# A nanobody against a Marinobacter ZrgA protein

A methionine on a β-strand, two places along from an aspartate, gives the site examined here its character: a flexible, greasy side chain close to a negative charge. The target is a ZrgA family zinc uptake protein from an unclassified Marinobacter, possibly a single domain of it, and the binder is a 116-residue nanobody.

Target sequence: MPSRILPRLATNLITTLALSTTPALAGDNPGAHQHGQAVLQAAVEGQAIDVMLRTPAFNLLGFEYSPRSEEERSRQDQVRSWLSSTPLLSLTDGNCQVAAGQVDLHDDGTTEEHEHEHEHEHEHEHEHEHEEHGDEHDAAPTHRDVEVSQIIHCDRPIAGQELTSPMPERFSDLEELRLEWLSEHGQGSGSLSQDQPTVKLTP

Starting nanobody: EVQLVESGGGLVQAGGSLGLSCSASGLTSSIRPDGWYRQAPGKQREFVARIMIGGSTTYADTVKGRFTISRDNAKNTVYLQMNSLKPEDTAVYYCSSFQFGAGRYWGQGTLVTVSS

Predicted structure:
Amino acid sequence: MPSRILPRLATNLITTLALSTTPALAGDNPGAHQHGQAVLQAAVEGQAIDVMLRTPAFNLLGFEYSPRSEEERSRQDQVRSWLSSTPLLSLTDGNCQVAAGQVDLHDDGTTEEHEHEHEHEHEHEHEHEHEEHGDEHDAAPTHRDVEVSQIIHCDRPIAGQELTSPMPERFSDLEELRLEWLSEHGQGSGSLSQDQPTVKLTP
Amino acid sequence: EVQLVESGGGLVQAGGSLGLSCSASGLTSSIRPDGWYRQAPGKQREFVARIMIGGSTTYADTVKGRFTISRDNAKNTVYLQMNSLKPEDTAVYYCSSFQFGAGRYWGQGTLVTVSS
Repeated sequence: MPSRILPRLATNLITTLALSTTPALAGDNPGAHQHGQAVLQAAVEGQAIDVMLRTPAFNLLGFEYSPRSEEERSRQDQVRSWLSSTPLLSLTDGNCQVAAGQVDLHDDGTTEEHEHEHEHEHEHEHEHEHEEHGDEHDAAPTHRDVEVSQIIHCDRPIAGQELTSPMPERFSDLEELRLEWLSEHGQGSGSLSQDQPTVKLTP
Repeated sequence: EVQLVESGGGLVQAGGSLGLSCSASGLTSSIRPDGWYRQAPGKQREFVARIMIGGSTTYADTVKGRFTISRDNAKNTVYLQMNSLKPEDTAVYYCSSFQFGAGRYWGQGTLVTVSS
């Protein structure tokens, strides 16, 4: 699969380019799970912002396994509540509220019935140093992503305005929030962080 | 060339029900319908319902409890079951798909008219 080195970028190339004109559909889902990075999509129409966030759970919680202690459960509950009610994008100079929101933490034990298998077995023997007790009481957590959807309503039209996100300040493990946005005026992208928590929606 | 195609619109009396569906035609697999919006005459398009990749759903307050969004991944189709319809639900209903890196795709819309 790899090497379909027919890079779709060969614009100045003859016709081969046409082969990959459709964006990367296939298999190049580039490391969607990278700690410190999250993606926020926003569609703006009038006074509403429709957002979808995808992020590793680590960026929000500091862990990705199912909560094991009361402190971890409390943290997860606080984060769920915050994500449900706090606009992930807001007008810098206006008021916005979450009109509809849903948070999917994927904390349902995604590893149930999956056999495990297998090259894992030798992790148990490697070390006779012996601390082998931890290896089975956790779900097999390769990664856990969080998805958030919000419909945000603001008190004035949004296209072309400056927006801010409270996420970089709220979540210290989140280093970069990549924003992809679309509005009546066009589309664009930006990067939000603690040092740069605002973006202007001009194409 | 992918198009989102809605079907199921029509005329229905208040209190009635109607089911909408939306599927992607053209190249398959890469575009996945994920939501419904509507636009009443003279008003802005507004959100109705969304179903996320993990299956969680979100609804506008004005339809919560009466509308249900669902998805059939094998057919790459989303559905909107609308119950207890009111005249205020009269609108053109649009299917949508929001694709990271590509933006939002819209269908042509299907008209739902709810008579009193």

All structures and binding outcomes here are computed predictions, and none comes from an experiment. Numbering runs sequentially along each chain and follows no antibody scheme. The methionine and aspartate are the target's Met52 and Asp50. Mutations are always in the binder, and each mutant is compared with the template, the best design up to that point. The first template is the starting nanobody, which has no reliable pose on the target.

## G54E, T58K, Q99T

The binder's Gly54 and Thr58 in CDR2 and Gln99 in CDR3 have no known partners in the unplaced template. With all three mutated, the predicted hold on the target is looser. The mutant cannot be placed reliably either, so no contacts explain the difference, and the starting sequence stays.

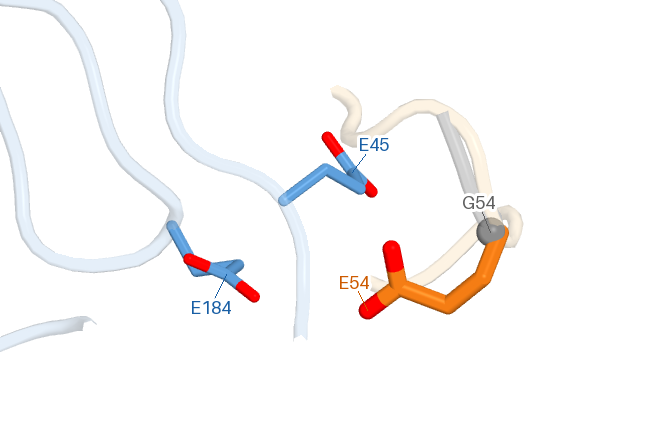
G54E near the target's Glu45 and Glu184, with the old binder laid onto the new pose; in close-ups the old side chain is gray, the new one orange and target residues blue. Only one of the repeated predictions is pictured each time, with dashes for its possible hydrogen bonds; the discussion ignores those that don't recur across predictions.

## I53S, T58I, F98N

This mutant makes the binder's Ile53 (CDR2) and Phe98 (CDR3) polar and its Thr58 hydrophobic. None has an assignable contact beforehand. Binding rises, per the model, and the mutant becomes the template.

A pose now emerges. Ser53 hydrogen-bonds to the target's Glu147 and Asn98 to its Asp50, while Ile58 lies against its Ala100, Gly101, Gln102 and Ser149. Polar groups facing carboxylates and a hydrophobe covering small residues both make chemical sense, but no single mutation can take the credit.

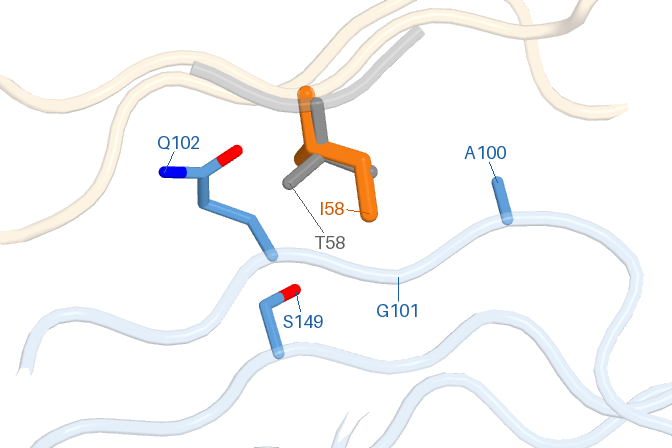
T58I with the target's Ala100, Gly101, Gln102 and Ser149.

## F100S

The binder's Phe100, in CDR3, rests on the target's Gln41, Ala42 and Leu182. Introducing serine is predicted to lower binding sharply, and no dependable pose remains. A small hydroxyl side chain cannot cover the same surface, which suggests that the ring is an anchor. Phe100 stays.

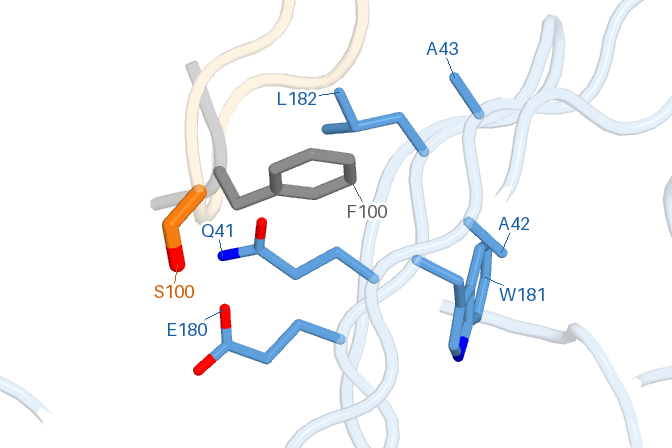
F100S laid onto the template's pose, near the target's Gln41, Ala42 and Leu182.

## T57H, N98V, F100M

In the template, the binder's Thr57 grazes the target's Gln102, Asn98 bonds to Asp50, and Phe100 covers the patch around Gln41. The modelled hold after these mutations is much looser, the pose is uncertain, and the mutant is dropped. Valine has no side-chain hydrogen-bond donor and methionine lacks a flat ring. Either could matter, as could the histidine.

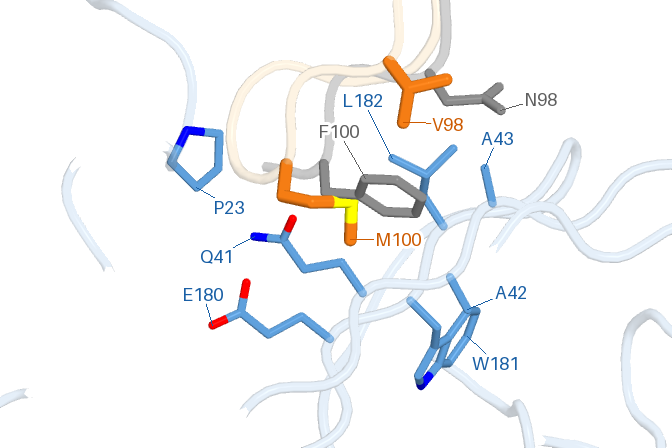
F100M and N98V, with target residues including Gln41, Glu180 and Leu182.

## T57N, I58K, Y59D

These mutations cover consecutive CDR2 residues. Thr57 and Tyr59 brush the target's Gln102 and Ala100 respectively, and Ile58 sits on the patch between them. Predicted binding drops steeply, with no reliable placement, so the template stands. Lysine brings a charge to an uncharged patch and is a plausible cause, though its effect is not separated from the others.

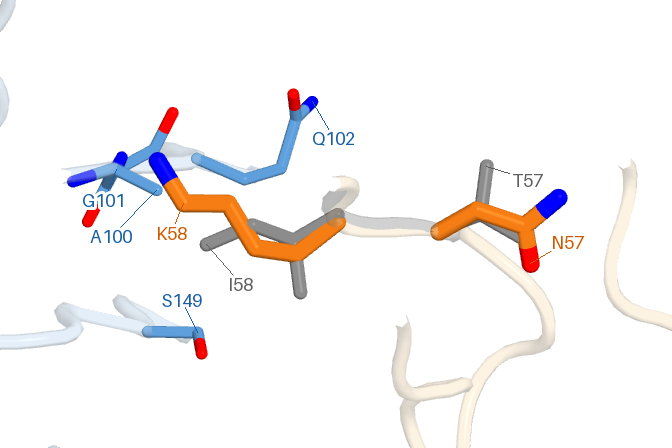
I58K and T57N laid onto the template's pose, beside the target's Ala100, Gly101, Gln102 and Ser149.

## N98D, F100W, A102S

Within CDR3, Asn98 bonds to the target's Asp50, Phe100 lies on its Gln41, Ala42 and Leu182, and Ala102 has no consistent partner. The mutations are expected to weaken binding greatly and are not kept. The model finds no convincing pose. Aspartate would face another carboxylate, and tryptophan may be too large for the space phenylalanine fills.

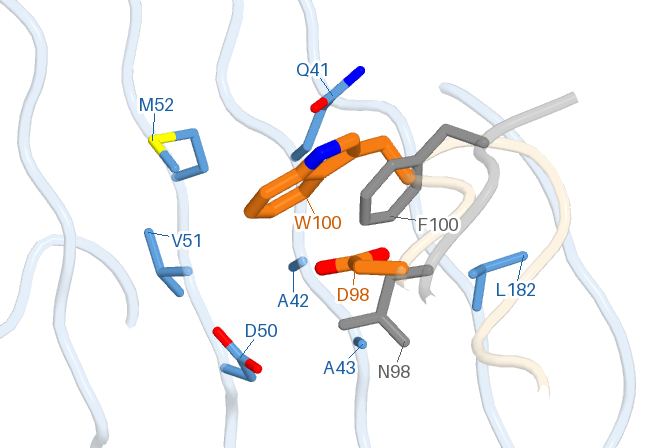
F100W and N98D laid onto the template's pose, near the target's Gln41, Asp50, Met52 and Leu182.

## M52F, T57N, G101Y

The binder's own Met52, in CDR2, lies across the target's Gln102, Glu147, Val148 and Ser149. Its Thr57 and Gly101 only skim the target's Gln102 and Gln187. The mutant's computed hold is far looser, its position is unresolved, and it is set aside. Rigid rings in place of a flexible chain and a glycine may crowd the interface, but the blame cannot be divided.

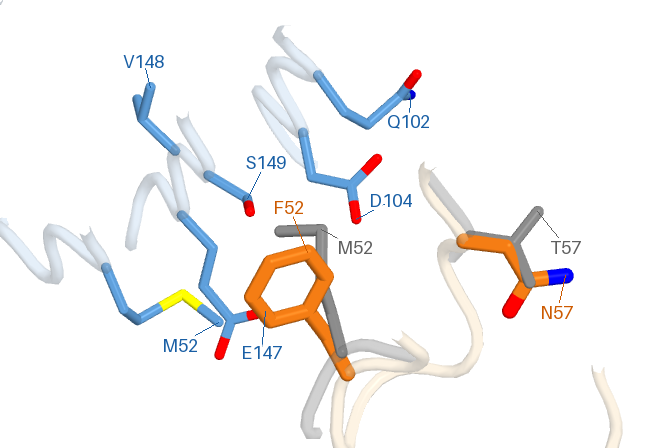
M52F and T57N laid onto the template's pose, by the target's Gln102, Glu147, Val148 and Ser149.

## R50V

The binder's Arg50, in CDR2, forms a salt bridge with the target's Asp50 and hydrogen-bonds to Ser149 and the Val51 backbone. With valine, binding falls heavily in the model and the pose dissolves. Valine has neither the charge nor the reach for these bonds, which probably help fix the binder's orientation. Arg50 is retained.

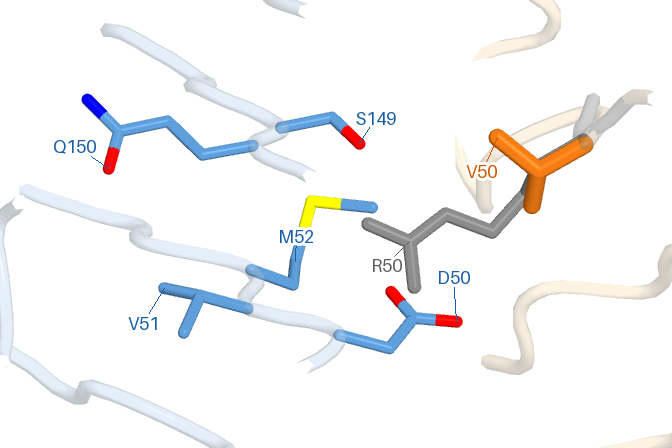
R50V laid onto the template's pose, facing the target's Asp50, Val51 and Ser149.

## I58Y

The binder's Ile58 covers the target's Ala100, Gly101, Gln102 and Ser149. Introducing tyrosine alone lowers predicted binding by a wide margin and leaves no trustworthy pose. The patch seems to suit isoleucine's shape better than a long, flat ring, and isoleucine stays.

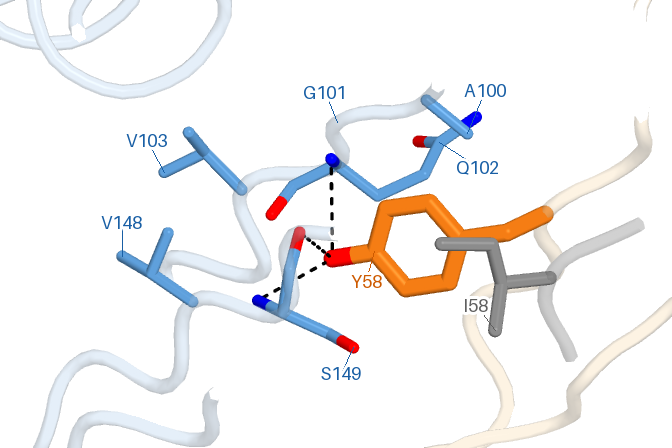
I58Y with target residues including Ala100, Gly101, Gln102 and Ser149.

## S53P, I58V, A102L

The binder's Ser53 bonds to the target's Glu147, Ile58 occupies the patch around Gly101, and Ala102 makes no lasting contact. The predicted hold becomes much looser, and the mutant, which cannot be placed reliably, is discarded. Proline removes both the hydroxyl and the backbone NH, while valine covers less surface than isoleucine. Either may contribute, and the leucine's part is unknown.

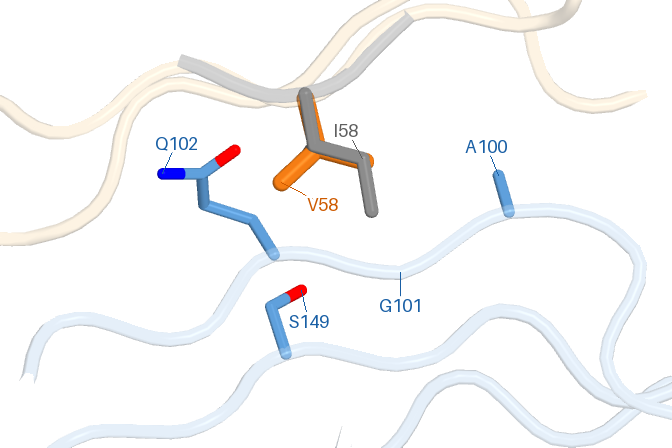
I58V laid onto the template's pose, over the target's Ala100, Gly101, Gln102 and Ser149.

## R104I

The binder's Arg104, in CDR3, leans on the target's Ala43 without forming a salt bridge. With isoleucine, binding rises strongly, per the model, and this mutant becomes the template.

Ile104 also rests on Ala43, but the pose shifts. The binder's Asn98 now reaches the target's Met52, and Phe100 reaches its Leu53. A compact hydrophobe probably suits an alanine neighbor better than a long, charged chain does, letting CDR3 settle against the strands.

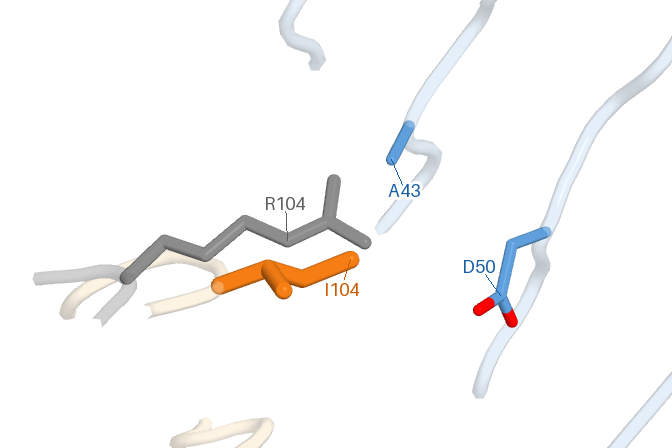
R104I near the target's Ala43 and Asp50, with the old binder laid onto the new pose.

## M52L

The binder's Met52 touches the target's Gln102, Glu147, Val148 and Ser149. Introducing leucine is predicted to lower binding, so the template is unchanged.

The binder still docks, in a shifted pose. Leu52 gives up the target's Val148 and picks up its Met52 and Asp104, while the binder's Ser53 gains a backbone hydrogen bond to Glu147. These contacts do not explain the decline.

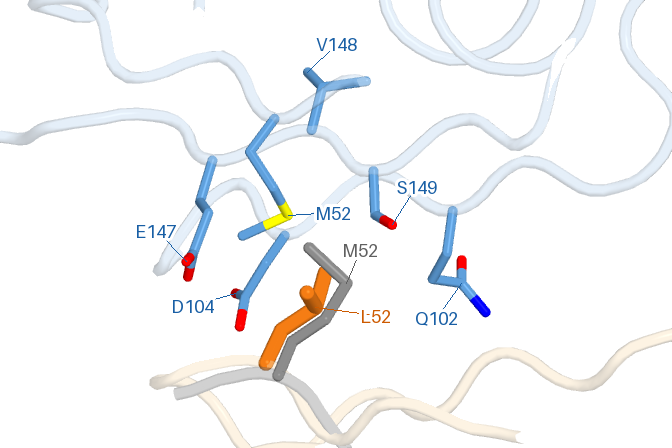
M52L among the target's Met52, Gln102, Asp104, Glu147, Val148 and Ser149.

## D34M, M52L, A102G

Here the same CDR2 methionine becomes leucine alongside mutations of Asp34 in CDR1, which has no steady partner, and Ala102 in CDR3, which grazes the target's Gln41. The modelled hold is tighter, and all three pass into the new template.

The pose shifts again. Leu52 lies on the target's Met52, Gln102, Asp104 and Ser149, Gly102 skims its Glu180, and Met34 has no stable contact. The binder's Pro33 now meets the target's Met52, Ser53 adds the backbone bond to Glu147, and Ile104 moves from Ala43 to Gln41. Since M52L alone fares worse, the gain appears to depend on D34M, A102G or both, perhaps through their effect on loop shape.

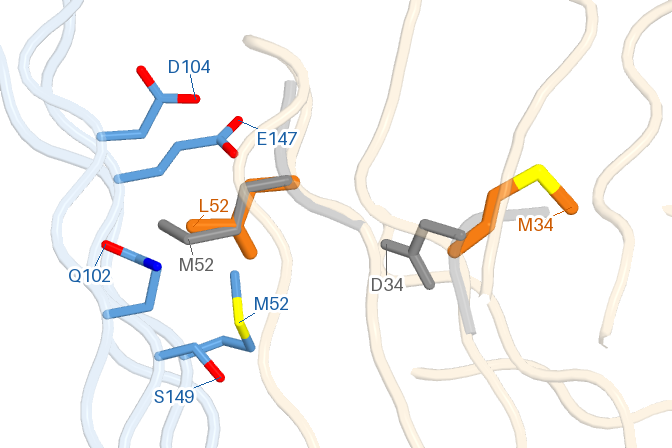
M52L and D34M near the target's Met52, Gln102, Asp104 and Ser149, with the old binder laid onto the new pose.

## L52F

The binder's Leu52 sits among the target's Met52, Gln102, Asp104 and Ser149. With phenylalanine, computed binding drops sharply and no clear pose survives. Both methionine and leucine allow docking, so the ring is probably too broad or rigid for this spot. Leucine stays.

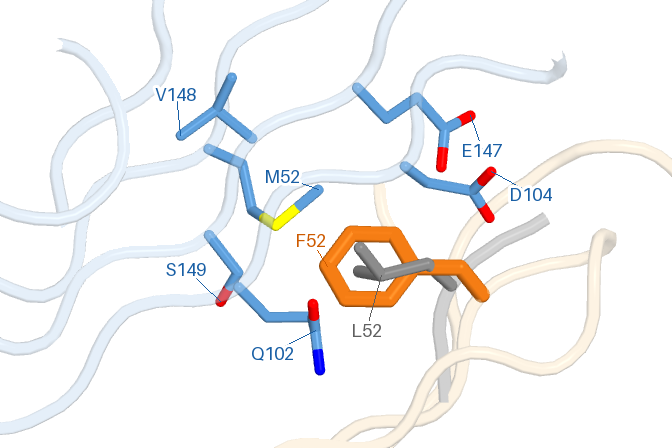
L52F laid onto the template's pose, among the target's Met52, Gln102, Asp104 and Ser149.

## R50V, G54N, I58F

In CDR2, Arg50 pairs with the target's Asp50, bonds to Ser149 and lies against Met52. Gly54 bonds through its backbone to the target's Asp104 and His106, and Ile58 covers its usual patch. The mutations are expected to lower binding severely, and the mutant, lacking a firm pose, is dropped. R50V alone does similar harm in an earlier template and may be enough, so little can be inferred about the other two.

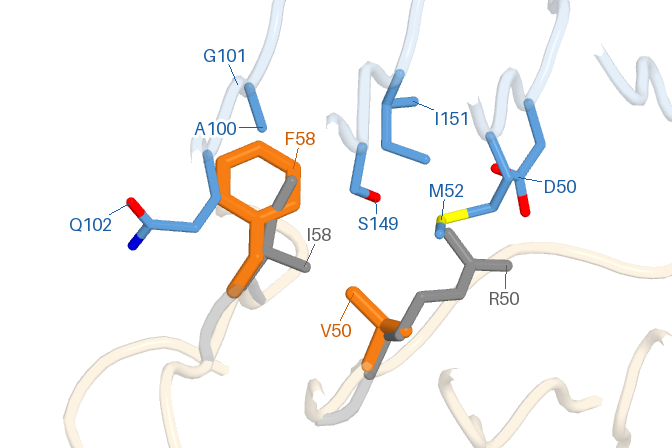
I58F and R50V laid onto the template's pose, near the target's Asp50, Met52, Gln102 and Ser149.

## L27M, P33E, G101N

In CDR1, Leu27 has no regular partner and Pro33 rests on the target's Met52 and Glu147. In CDR3, the Gly101 backbone bonds to the target's Glu180. The predicted hold is far looser, the placement is unreliable, and the template stands. Glutamate might be repelled by Glu147, and asparagine might disturb a turn that needs glycine, but neither is tested alone.

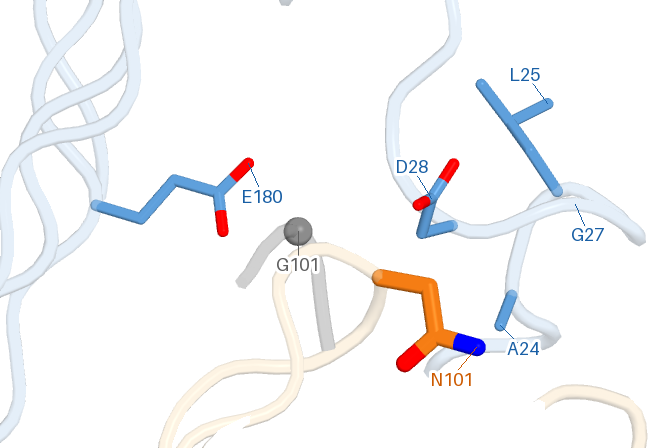
G101N with target residues including Leu25, Asp28 and Glu180.

## L52R

The binder's Leu52 touches both the nonpolar Met52 and the acidic Asp104 of the target, along with Gln102 and Ser149. With arginine, binding drops steeply, per the model, and no credible pose remains. Despite the nearby acid, the position seems to need a medium-sized hydrophobe, and a long, charged chain may be hard to bury there. Leu52 is kept.

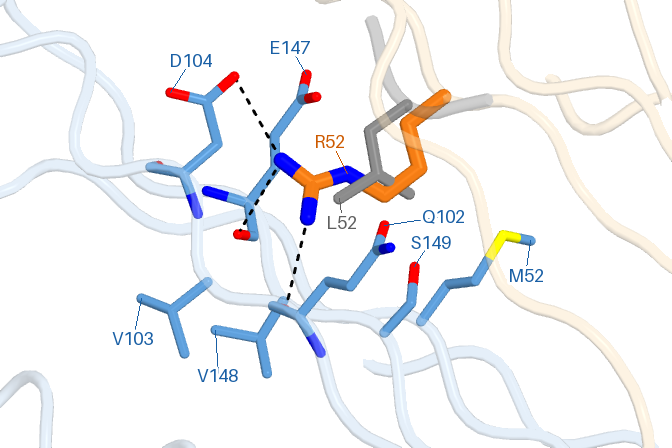
L52R with target residues including Met52, Gln102, Asp104 and Glu147.

## I104N

The binder's Ile104 lies against the target's Gln41. Introducing asparagine is predicted to weaken binding greatly, leaving the binder without a reliable position, so isoleucine stays. Asparagine could in principle hydrogen-bond to glutamine, but this result and R104I together suggest that nonpolar packing matters more here.

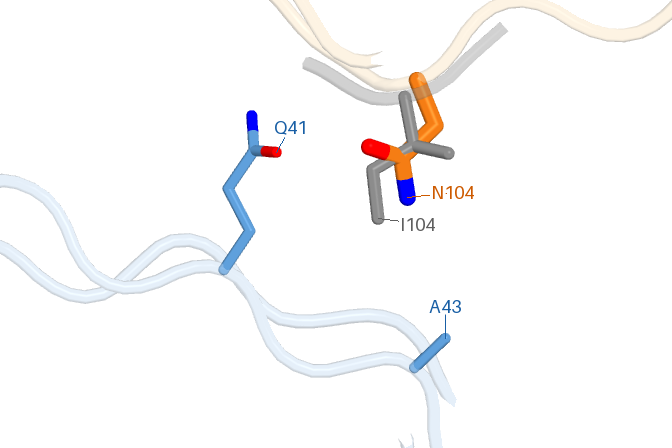
I104N laid onto the template's pose, beside the target's Gln41 and Ala43.

## The resulting design

The best design is the template formed by D34M, M52L and A102G, which also carries I53S, T58I, F98N and R104I. Its predicted binding is far better than that of the starting nanobody, and its interface is modelled with confidence.

Final sequence: EVQLVESGGGLVQAGGSLGLSCSASGLTSSIRPMGWYRQAPGKQREFVARILSGGSTIYADTVKGRFTISRDNAKNTVYLQMNSLKPEDTAVYYCSSNQFGGGIYWGQGTLVTVSS

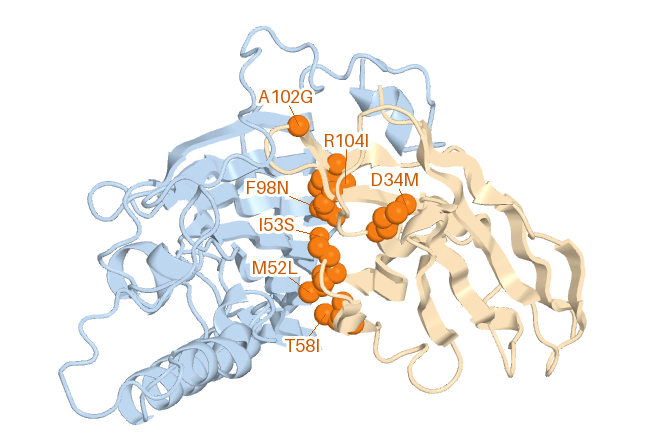
The whole final complex, with the target pale blue, the binder pale orange and side chains that differ from the start as orange spheres.

## What this target wants from a binder

The predictions favor a binder that covers the target's Met52 and satisfies the polar groups around it. The binder's Pro33, Arg50, Leu52, Asn98 and Phe100 all lie against that methionine. Arg50 also supplies the positive charge for the target's Asp50, which takes a further hydrogen bond from the framework's Tyr37. Framework residues Gln44 and Phe47 rest on the target's Glu45 and Ile151.

In CDR2, the favored side chains are a medium-sized aliphatic one at 52, serine at 53 facing the target's Glu147, and isoleucine at 58 over its Ala100 to Gln102. The backbones of Gly54 and Thr57 bond to the same region, at the target's Asp104, His106 and Gln102.

In CDR3, the model prefers phenylalanine at 100, spanning the target's Val39, Gln41 and Met52 to Arg54, and isoleucine at 104. The target's Gln41 takes hydrogen bonds from Asn98 and the backbones of Gln99 and Gly103, while its Glu180 bonds to the Gly101 backbone.

Single mutations in the binder argue against losing Arg50 or the Phe100 ring, against an aromatic or arginine at 52, against tyrosine at 58, and against polar or charged residues at 104. Support for Ser53, Asn98 and the glycines is less direct, since they are only mutated in combination. Leu52 is favored only in the company of Met34 and Gly102, so those three are best carried together.